Client: My target is a Bacillus peptide ABC transporter substrate-binding protein, possibly one domain of it: MEFLMTEKQKQFYWKKKRLVELKLQGLTHKQVREQLNEELREKGIKEVSLSYVKVYWHQFNKQQNG

The starting nanobody is: ELQLVESGGGLVQAGGSLTVSCAASGFTFSISPMGWSRQAPGKERELVAMISRSGFTMYADTVEGRFTISRDNAKNTLYLQMNSLKPEDTAMYYCVAQVQAGSSPDAEDSTYWGQGTQVTVSG

The predicted pose of the binder on its target:
């Protein structure tokens, strides 16, 4: 999988991983957005909305295999 | 009555291996995302491993390839297998759980921490 990933796909994965890391550190959705967006701005990547954080965290929590 | 109790820490030589465990009670373990965080003296907490309810795992770059997180839903137990240990892995290791407050995207889950188990890597 990784040998097929573009730079945009790598950034997409990193963004989702970082979101999960921050949530499990105990940050609220708002705090996650603020911290993640600071890091995204440093990388020159488009910021995420609060809705993005809420939706992806919900999907991560409710994801079922199959 | 929620409890997270870590065990299995100890002194180990560099290059060695160790497994730490977290016994969980007082919440629905099988639907809770879990993780392992560590903190060395004078340093900030670092989340090193994460596992979703479905078994999807993510790792910090500092431990990827060396640590393996797993869960046993029948025993309500979370594990961290640590291989190729380095002195910089020396820390108190904490079990972390997100306990769901609701099912909607607007619900804020609560994060709970155990008491920690000390891992000391010499050499």
């Amino acid at each position: 999988m990784e040998f097929l990933m573009t730079e945009k796909q790598k950034q997409f994965y990193w963004k989702k991983k970082r979101l999960v890391e921050l949530k499990l550190q105990g940050l609220t959705h708002k705090q996650v957005r603020e911290q993640l967006n600071e890091e995204l701005r440093e990388k020159g990547i488009k910021e995420v909305s609060l809705s993005y954080v809420k939706v992806y965290w919900h999907q991560f929590n409710k994801q079922q295999n199959g | 009555e929620l409890q997270l109790v870590e065990s299995g820490g100890g002194l180990v030589q560099a290059g060695g291996s160790l497994t730490v465990s977290c016994a969980a009670s007082g919440f629905t373990f099988s639907i809770s995302p879990m993780g392992w965080s560590r903190q060395a003296p004078g340093k900030e907490r670092e989340l090193v491993a994460m596992i979703s309810r479905s078994g999807f795992t993510m790792y910090a770059d500092t431990v990827e390839g060396r640590f393996t997180i797993s869960r046993d839903n029948a025993k309500n137990t979370l594990y961290l297998q640590m291989n190729s240990l380095k002195p910089e892995d020396t820390a108190m290791y904490y079990c972390v759980a997100q306990v769901q407050a609701g099912s909607s995207p607007d619900a804020e889950d609560s994060t709970y921490w155990g008491q920690g188990t000390q891992v000391t890597v010499s050499g």

How does it sit?

Consultant: All structures and binding outcomes here are computed, not measured. Numbering is sequential along each chain. Binder L47, M50 and M58 cover a helical patch formed by target K17, V20, E21 and L24, with binder D61 forming a salt bridge to target K17. Binder P33, S52 and R53 meet target F60 and N61, while CDR3 reaches target K23, G26, H29 and W57. This design is the reference until a variant improves on it.

Client: What about F to Y at position 56 and S to Y at position 103?

Consultant: In CDR2, F56 grazes target Y13 and F60; in CDR3, S103 has no lasting contact. Predicted binding is unchanged. Binder Y56 rests on target F60 and Y103 finds no partner, so either ring seems acceptable at 56.

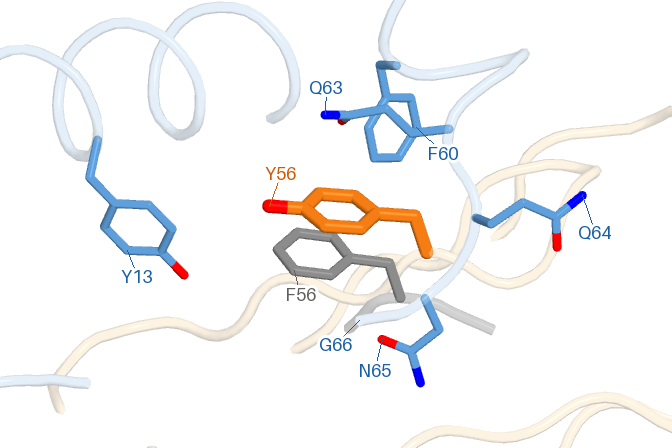
F to Y at position 56 near target Y13 and F60, with the old side chain gray, the new one orange and target residues blue. Dashes in these pictures mark polar contacts in a single prediction; some don't hold up in repeat predictions, and the text doesn't count them.

Client: And R to K at position 53 with P to Q at position 105?

Consultant: CDR2's R53 lies against target N61, while CDR3's P105 lacks a steady partner. Predicted binding stays level. The pose is uncertain, though lysine may pass as another long, positive side chain.

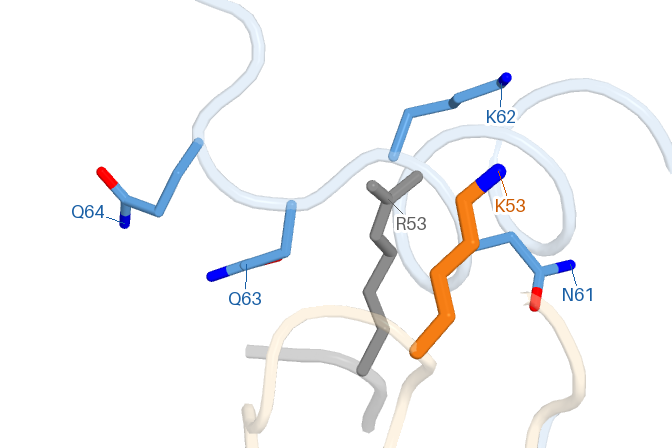
R to K at position 53, near target N61 and K62.

Client: S to L at position 103 and S to G at position 104?

Consultant: Neither CDR3 serine consistently touches the target, and predicted binding is unchanged. No reliable pose emerges, but these side chains appear dispensable.

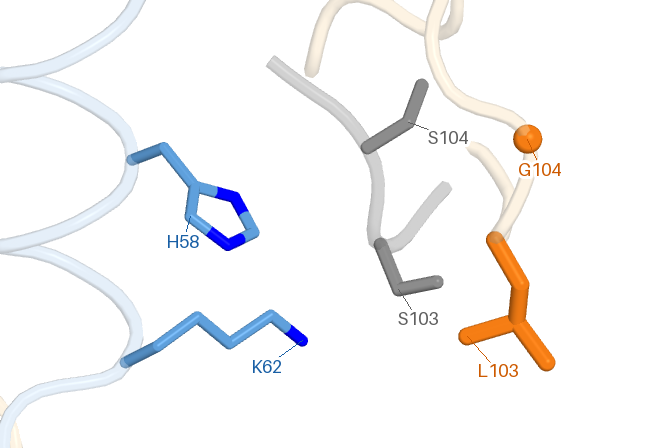
S to L at position 103 and S to G at position 104, overlaid on the earlier pose near target H58 and K62.

Client: What does Q to P at position 100 do?

Consultant: This CDR3 glutamine has no regular partner. Predicted binding holds steady. Proline makes no lasting contact either, and the loop apparently tolerates its rigidity.

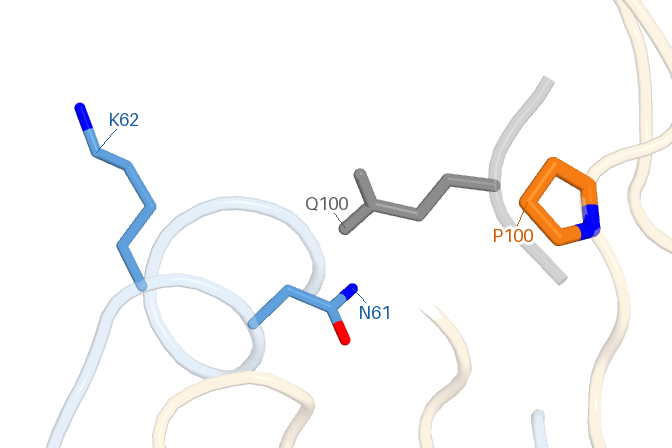
Q to P at position 100, near target N61 and K62.

Client: M to W at position 58?

Consultant: CDR2's M58 rests on target K17 and V20. Predicted binding is weaker. Tryptophan cannot be placed reliably; it may be too bulky against this helix.

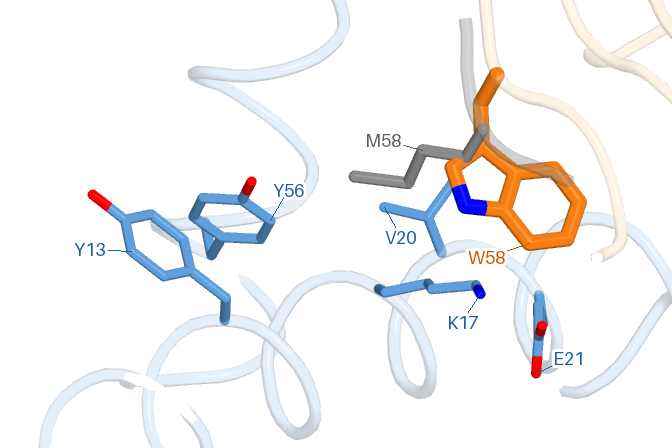
M to W at position 58, near target K17 and V20.

Client: How about Q to T at position 100 with S to D at position 103?

Consultant: Neither original residue holds the target, and predicted binding is unchanged. Binder D103 brushes target H58 and K62, and the binder's A107 backbone gains a hydrogen bond to target H29, apparently too little to matter.

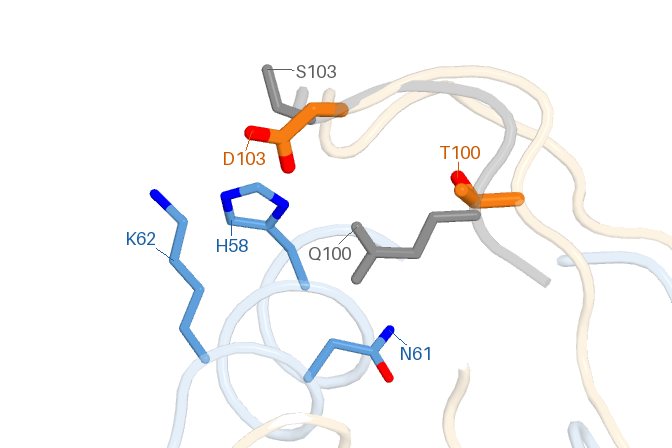
S to D at position 103 and Q to T at position 100, near target H58, N61 and K62.

Client: S to N at position 54 with M to F at position 58?

Consultant: CDR2's S54 skims the target's Q63 to N65 loop, while M58 covers target K17 and V20. Predicted binding is about the same. Binder N54 hydrogen-bonds to the backbone of target K62 and N65, G55 bonds to target N65, and F58 additionally reaches target Y13 and F60. The extra contacts do not explain the flat result.

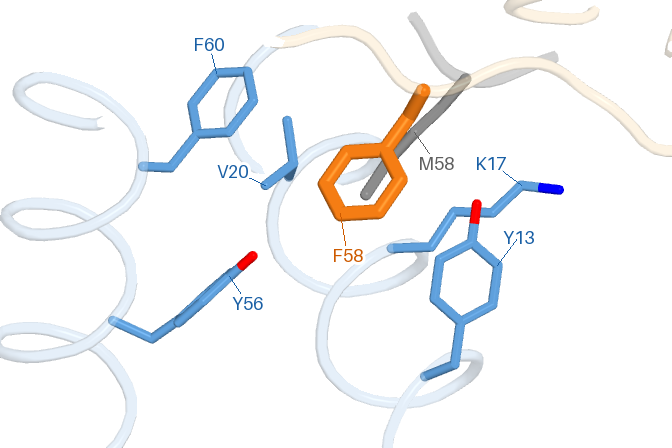
M to F at position 58, near target Y13, K17, V20 and F60.

Client: I to L at position 51 and V to Y at position 96?

Consultant: CDR2's I51 lightly touches target F60, as CDR3's V96 does target L24. Predicted binding is reduced. The pose is unresolved; tyrosine might crowd target L24, but either replacement could be responsible.

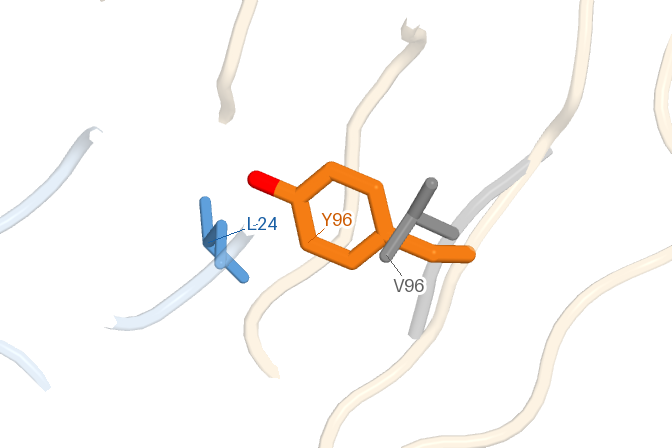
V to Y at position 96, overlaid on the earlier pose near target L24.

Client: Q to L at position 100 with D to S at position 109?

Consultant: Both CDR3 residues lack stable contacts. Predicted binding is unchanged. The geometry is uncertain, but neither seems essential in this reference.

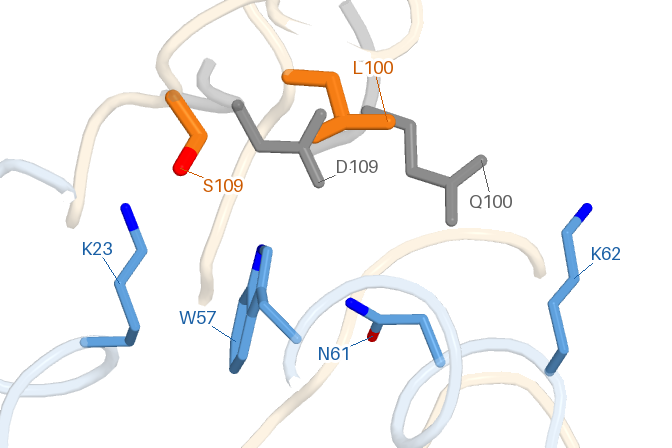
D to S at position 109 and Q to L at position 100, near target K23, W57 and N61.

Client: And S to N at position 54 alone?

Consultant: Binder S54 only skims target Q63, Q64 and N65. Predicted binding is improved, and this variant becomes the reference. Binder N54 hydrogen-bonds to the target's K62 backbone and lies against K62 and Q64. Its longer amide probably reaches where serine cannot, which suggests that phenylalanine at 58 offsets the benefit in the earlier pair.

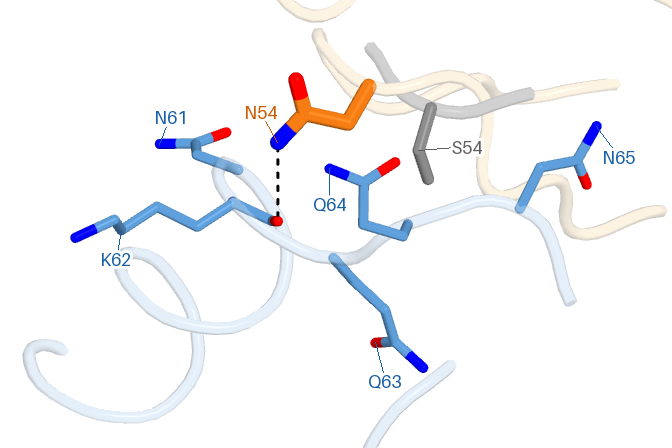
S to N at position 54, near target K62 and Q64.

Client: M to L at position 50 and D to I at position 106?

Consultant: CDR2's M50 sits on target V20, E21 and L24; CDR3's D106 grazes target K54. Predicted binding is far weaker, with no dependable pose. Branched leucine may fit worse than flexible methionine, or losing the negative charge near target K54 may hurt.

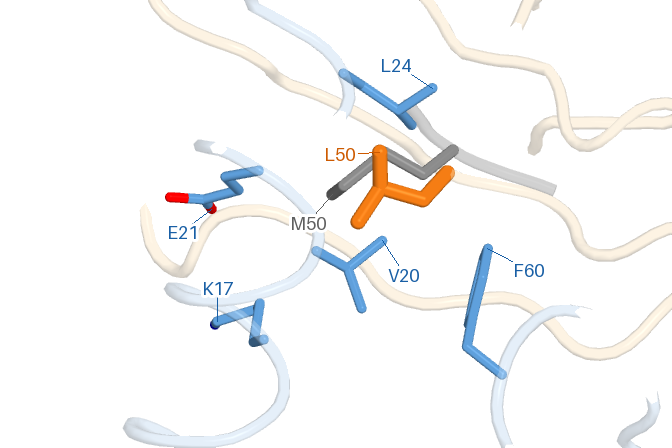
M to L at position 50, near target V20, E21 and L24.

Client: S to G at position 104 by itself?

Consultant: Binder S104 has no steady partner, and predicted binding does not shift. Glycine finds none either, suggesting the hydroxyl contributes little.

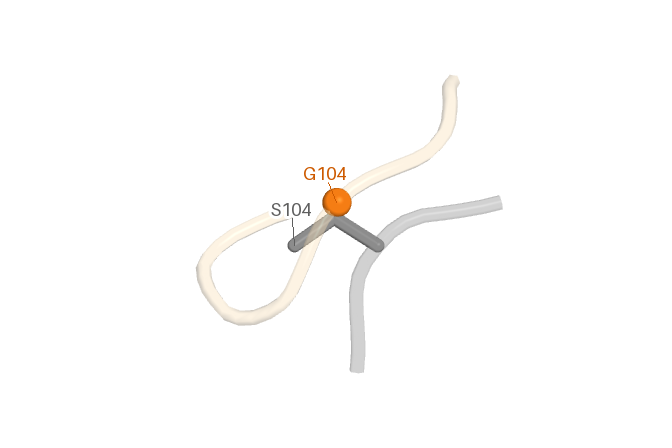
S to G at position 104, with no target residue close enough to draw.

Client: What about S to K at position 52 with A to S at position 101?

Consultant: CDR2's S52 touches target F60 and N61 and hydrogen-bonds to the target's Q63 backbone; CDR3's A101 has no lasting contact. Predicted binding is stronger, so both replacements enter the reference. Binder K52 bonds to the target's F60 backbone and lies along F60 and Q64, while binder S101 stays unengaged. Binder M50 shifts from target E21 to F60, binder R53 shifts from target N61 to Q64, and target W57 loses binder P33 but bonds to binder D109. This rearrangement may explain the gain, though neither replacement is isolated.

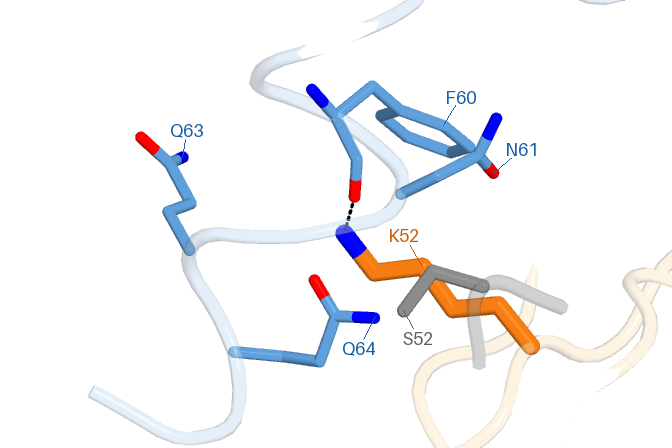
S to K at position 52, near target F60 and Q64.

Client: R to K at position 53 with F to T at position 56?

Consultant: Binder R53 now leans on target Q64, and binder F56 on target F60. Predicted binding is sharply reduced, and the pose is unclear. Since an earlier reference tolerates lysine at 53 and tyrosine at 56, losing the aromatic ring is the likelier cause.

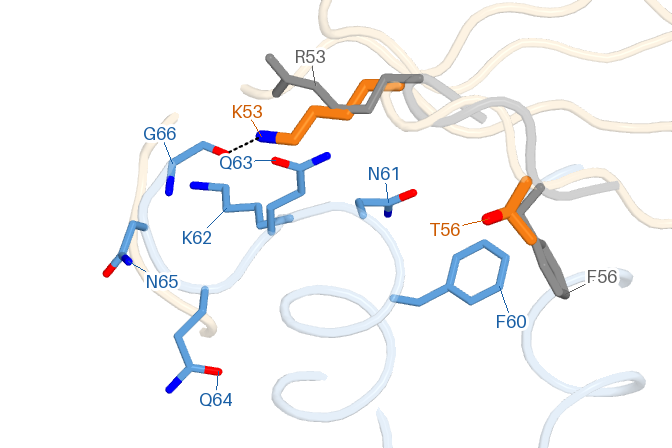
R to K at position 53 and F to T at position 56, near target F60 and Q64.

Client: Q to H at position 100 and S to N at position 104?

Consultant: Here the original residues brush target N61 and H58, respectively. Predicted binding is weaker. Binder H100 keeps its light contact, but N104 does not. Binder Q98 loses its hydrogen bond to target W57, and binder P105 leaves target K54, suggesting that CDR3 shifts unfavorably.

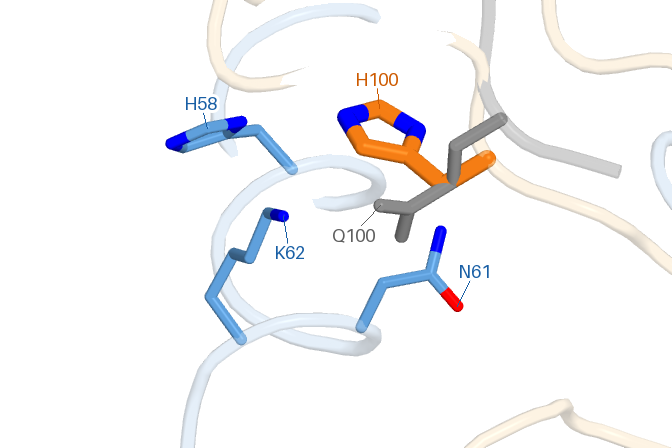
Q to H at position 100, near target H58 and N61.

Client: Q to Y at position 98?

Consultant: CDR3's Q98 touches target L24 and hydrogen-bonds to target W57 and the K23 backbone. Predicted binding is reduced. Tyrosine trades those bonds for one to the target's L24 backbone, and binder M50 loses target V20. The ring is probably too large here.

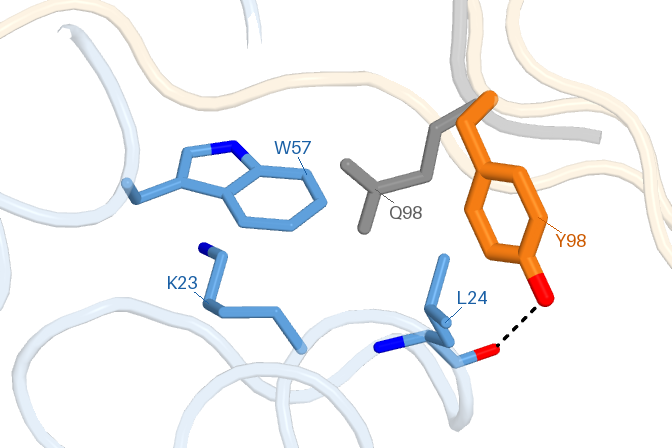
Q to Y at position 98, near target K23, L24 and W57.

Client: P to D at position 33 with S to Q at position 103?

Consultant: CDR1's P33 lightly meets target L24 and N61, and binder S103 skims target H58. Predicted binding is much weaker, without a trustworthy pose. Position 103 tolerates several earlier replacements, so the likelier problem is exchanging rigid proline for a charge near hydrophobic target residues.

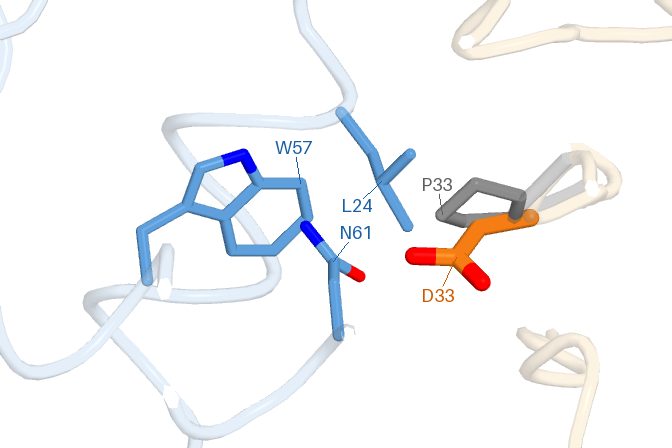
P to D at position 33, overlaid on the earlier pose near target L24, W57 and N61.

Client: R to N at position 53 and M to E at position 58?

Consultant: Binder R53 contacts target Q64, while binder M58 covers target K17, V20 and F60. Predicted binding is greatly reduced. The placement is uncertain. Glutamate probably suits this largely nonpolar patch poorly despite the nearby lysine, although position 53 may contribute.

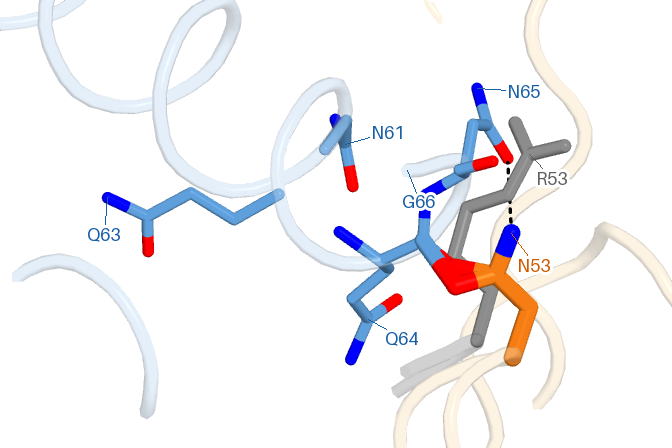
R to N at position 53, near target N61 and Q64.

Client: K to S at position 52 with Q to N at position 98?

Consultant: Binder K52 engages target F60 and Q64; binder Q98 engages target K23, L24 and W57. Predicted binding is far stronger, making this the reference. The restored S52 regains target N61 and its bond to the target's Q63 backbone, while binder N98 rests on target W57. Binder P33 gains target W57 and N61, and the binder's I31 backbone bonds to target N61, though some contacts go, including binder M50 with target F60. Shorter side chains may let CDR1 settle closer, but the credit belongs to the pair.

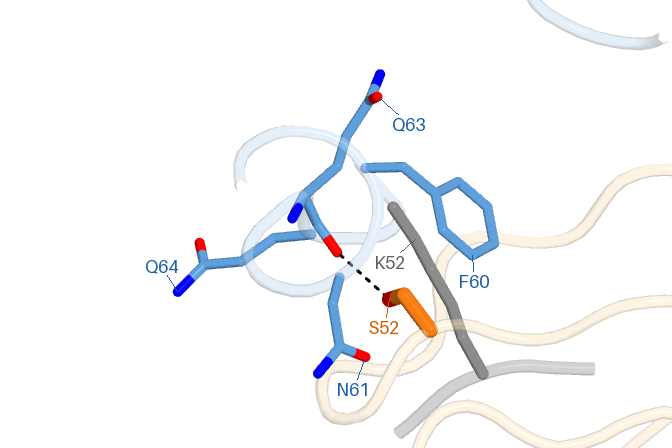
K to S at position 52, near target F60, N61 and Q63.

Client: Which design comes out best overall?

Consultant: That reference, whose sequence is: ELQLVESGGGLVQAGGSLTVSCAASGFTFSISPMGWSRQAPGKERELVAMISRNGFTMYADTVEGRFTISRDNAKNTLYLQMNSLKPEDTAMYYCVANVQSGSSPDAEDSTYWGQGTQVTVSG

It carries S to N at position 54, Q to N at position 98 and A to S at position 101. Predicted binding is greatly improved over the start, with a confidently modelled interface.

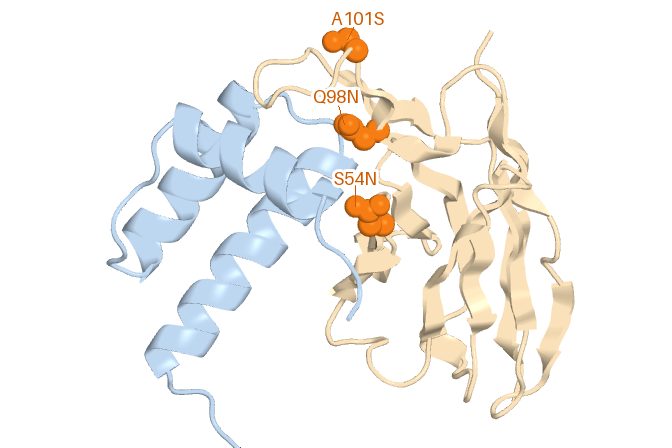
The final complex, with the target pale blue, the binder pale orange and side chains differing from the start as orange spheres.

Client: So what does this target want from a binder?

Consultant: The predictions favor nonpolar cover over target V20, L24 and F60, from binder L47, flexible methionines at 50 and 58, and an aromatic ring at 56. They favor asparagine at 54, the only gain isolated to one replacement, for reaching the target's K62 backbone. Compact binder S52 and N98 do well together, alongside P33, around target W57 and N61. In the final model, binder D61, D106 and D109 form salt bridges with target K17, K54 and K23, respectively, though their individual value is unestablished.

Binder positions 100, 103 and 104 usually tolerate change without benefit. The predictions disfavor tryptophan at 58 and tyrosine at 98. Less certainly, since the replacements come in pairs, they also argue against negative charge at 33 or 58, leucine at 50, tyrosine at 96 and losing the ring at 56.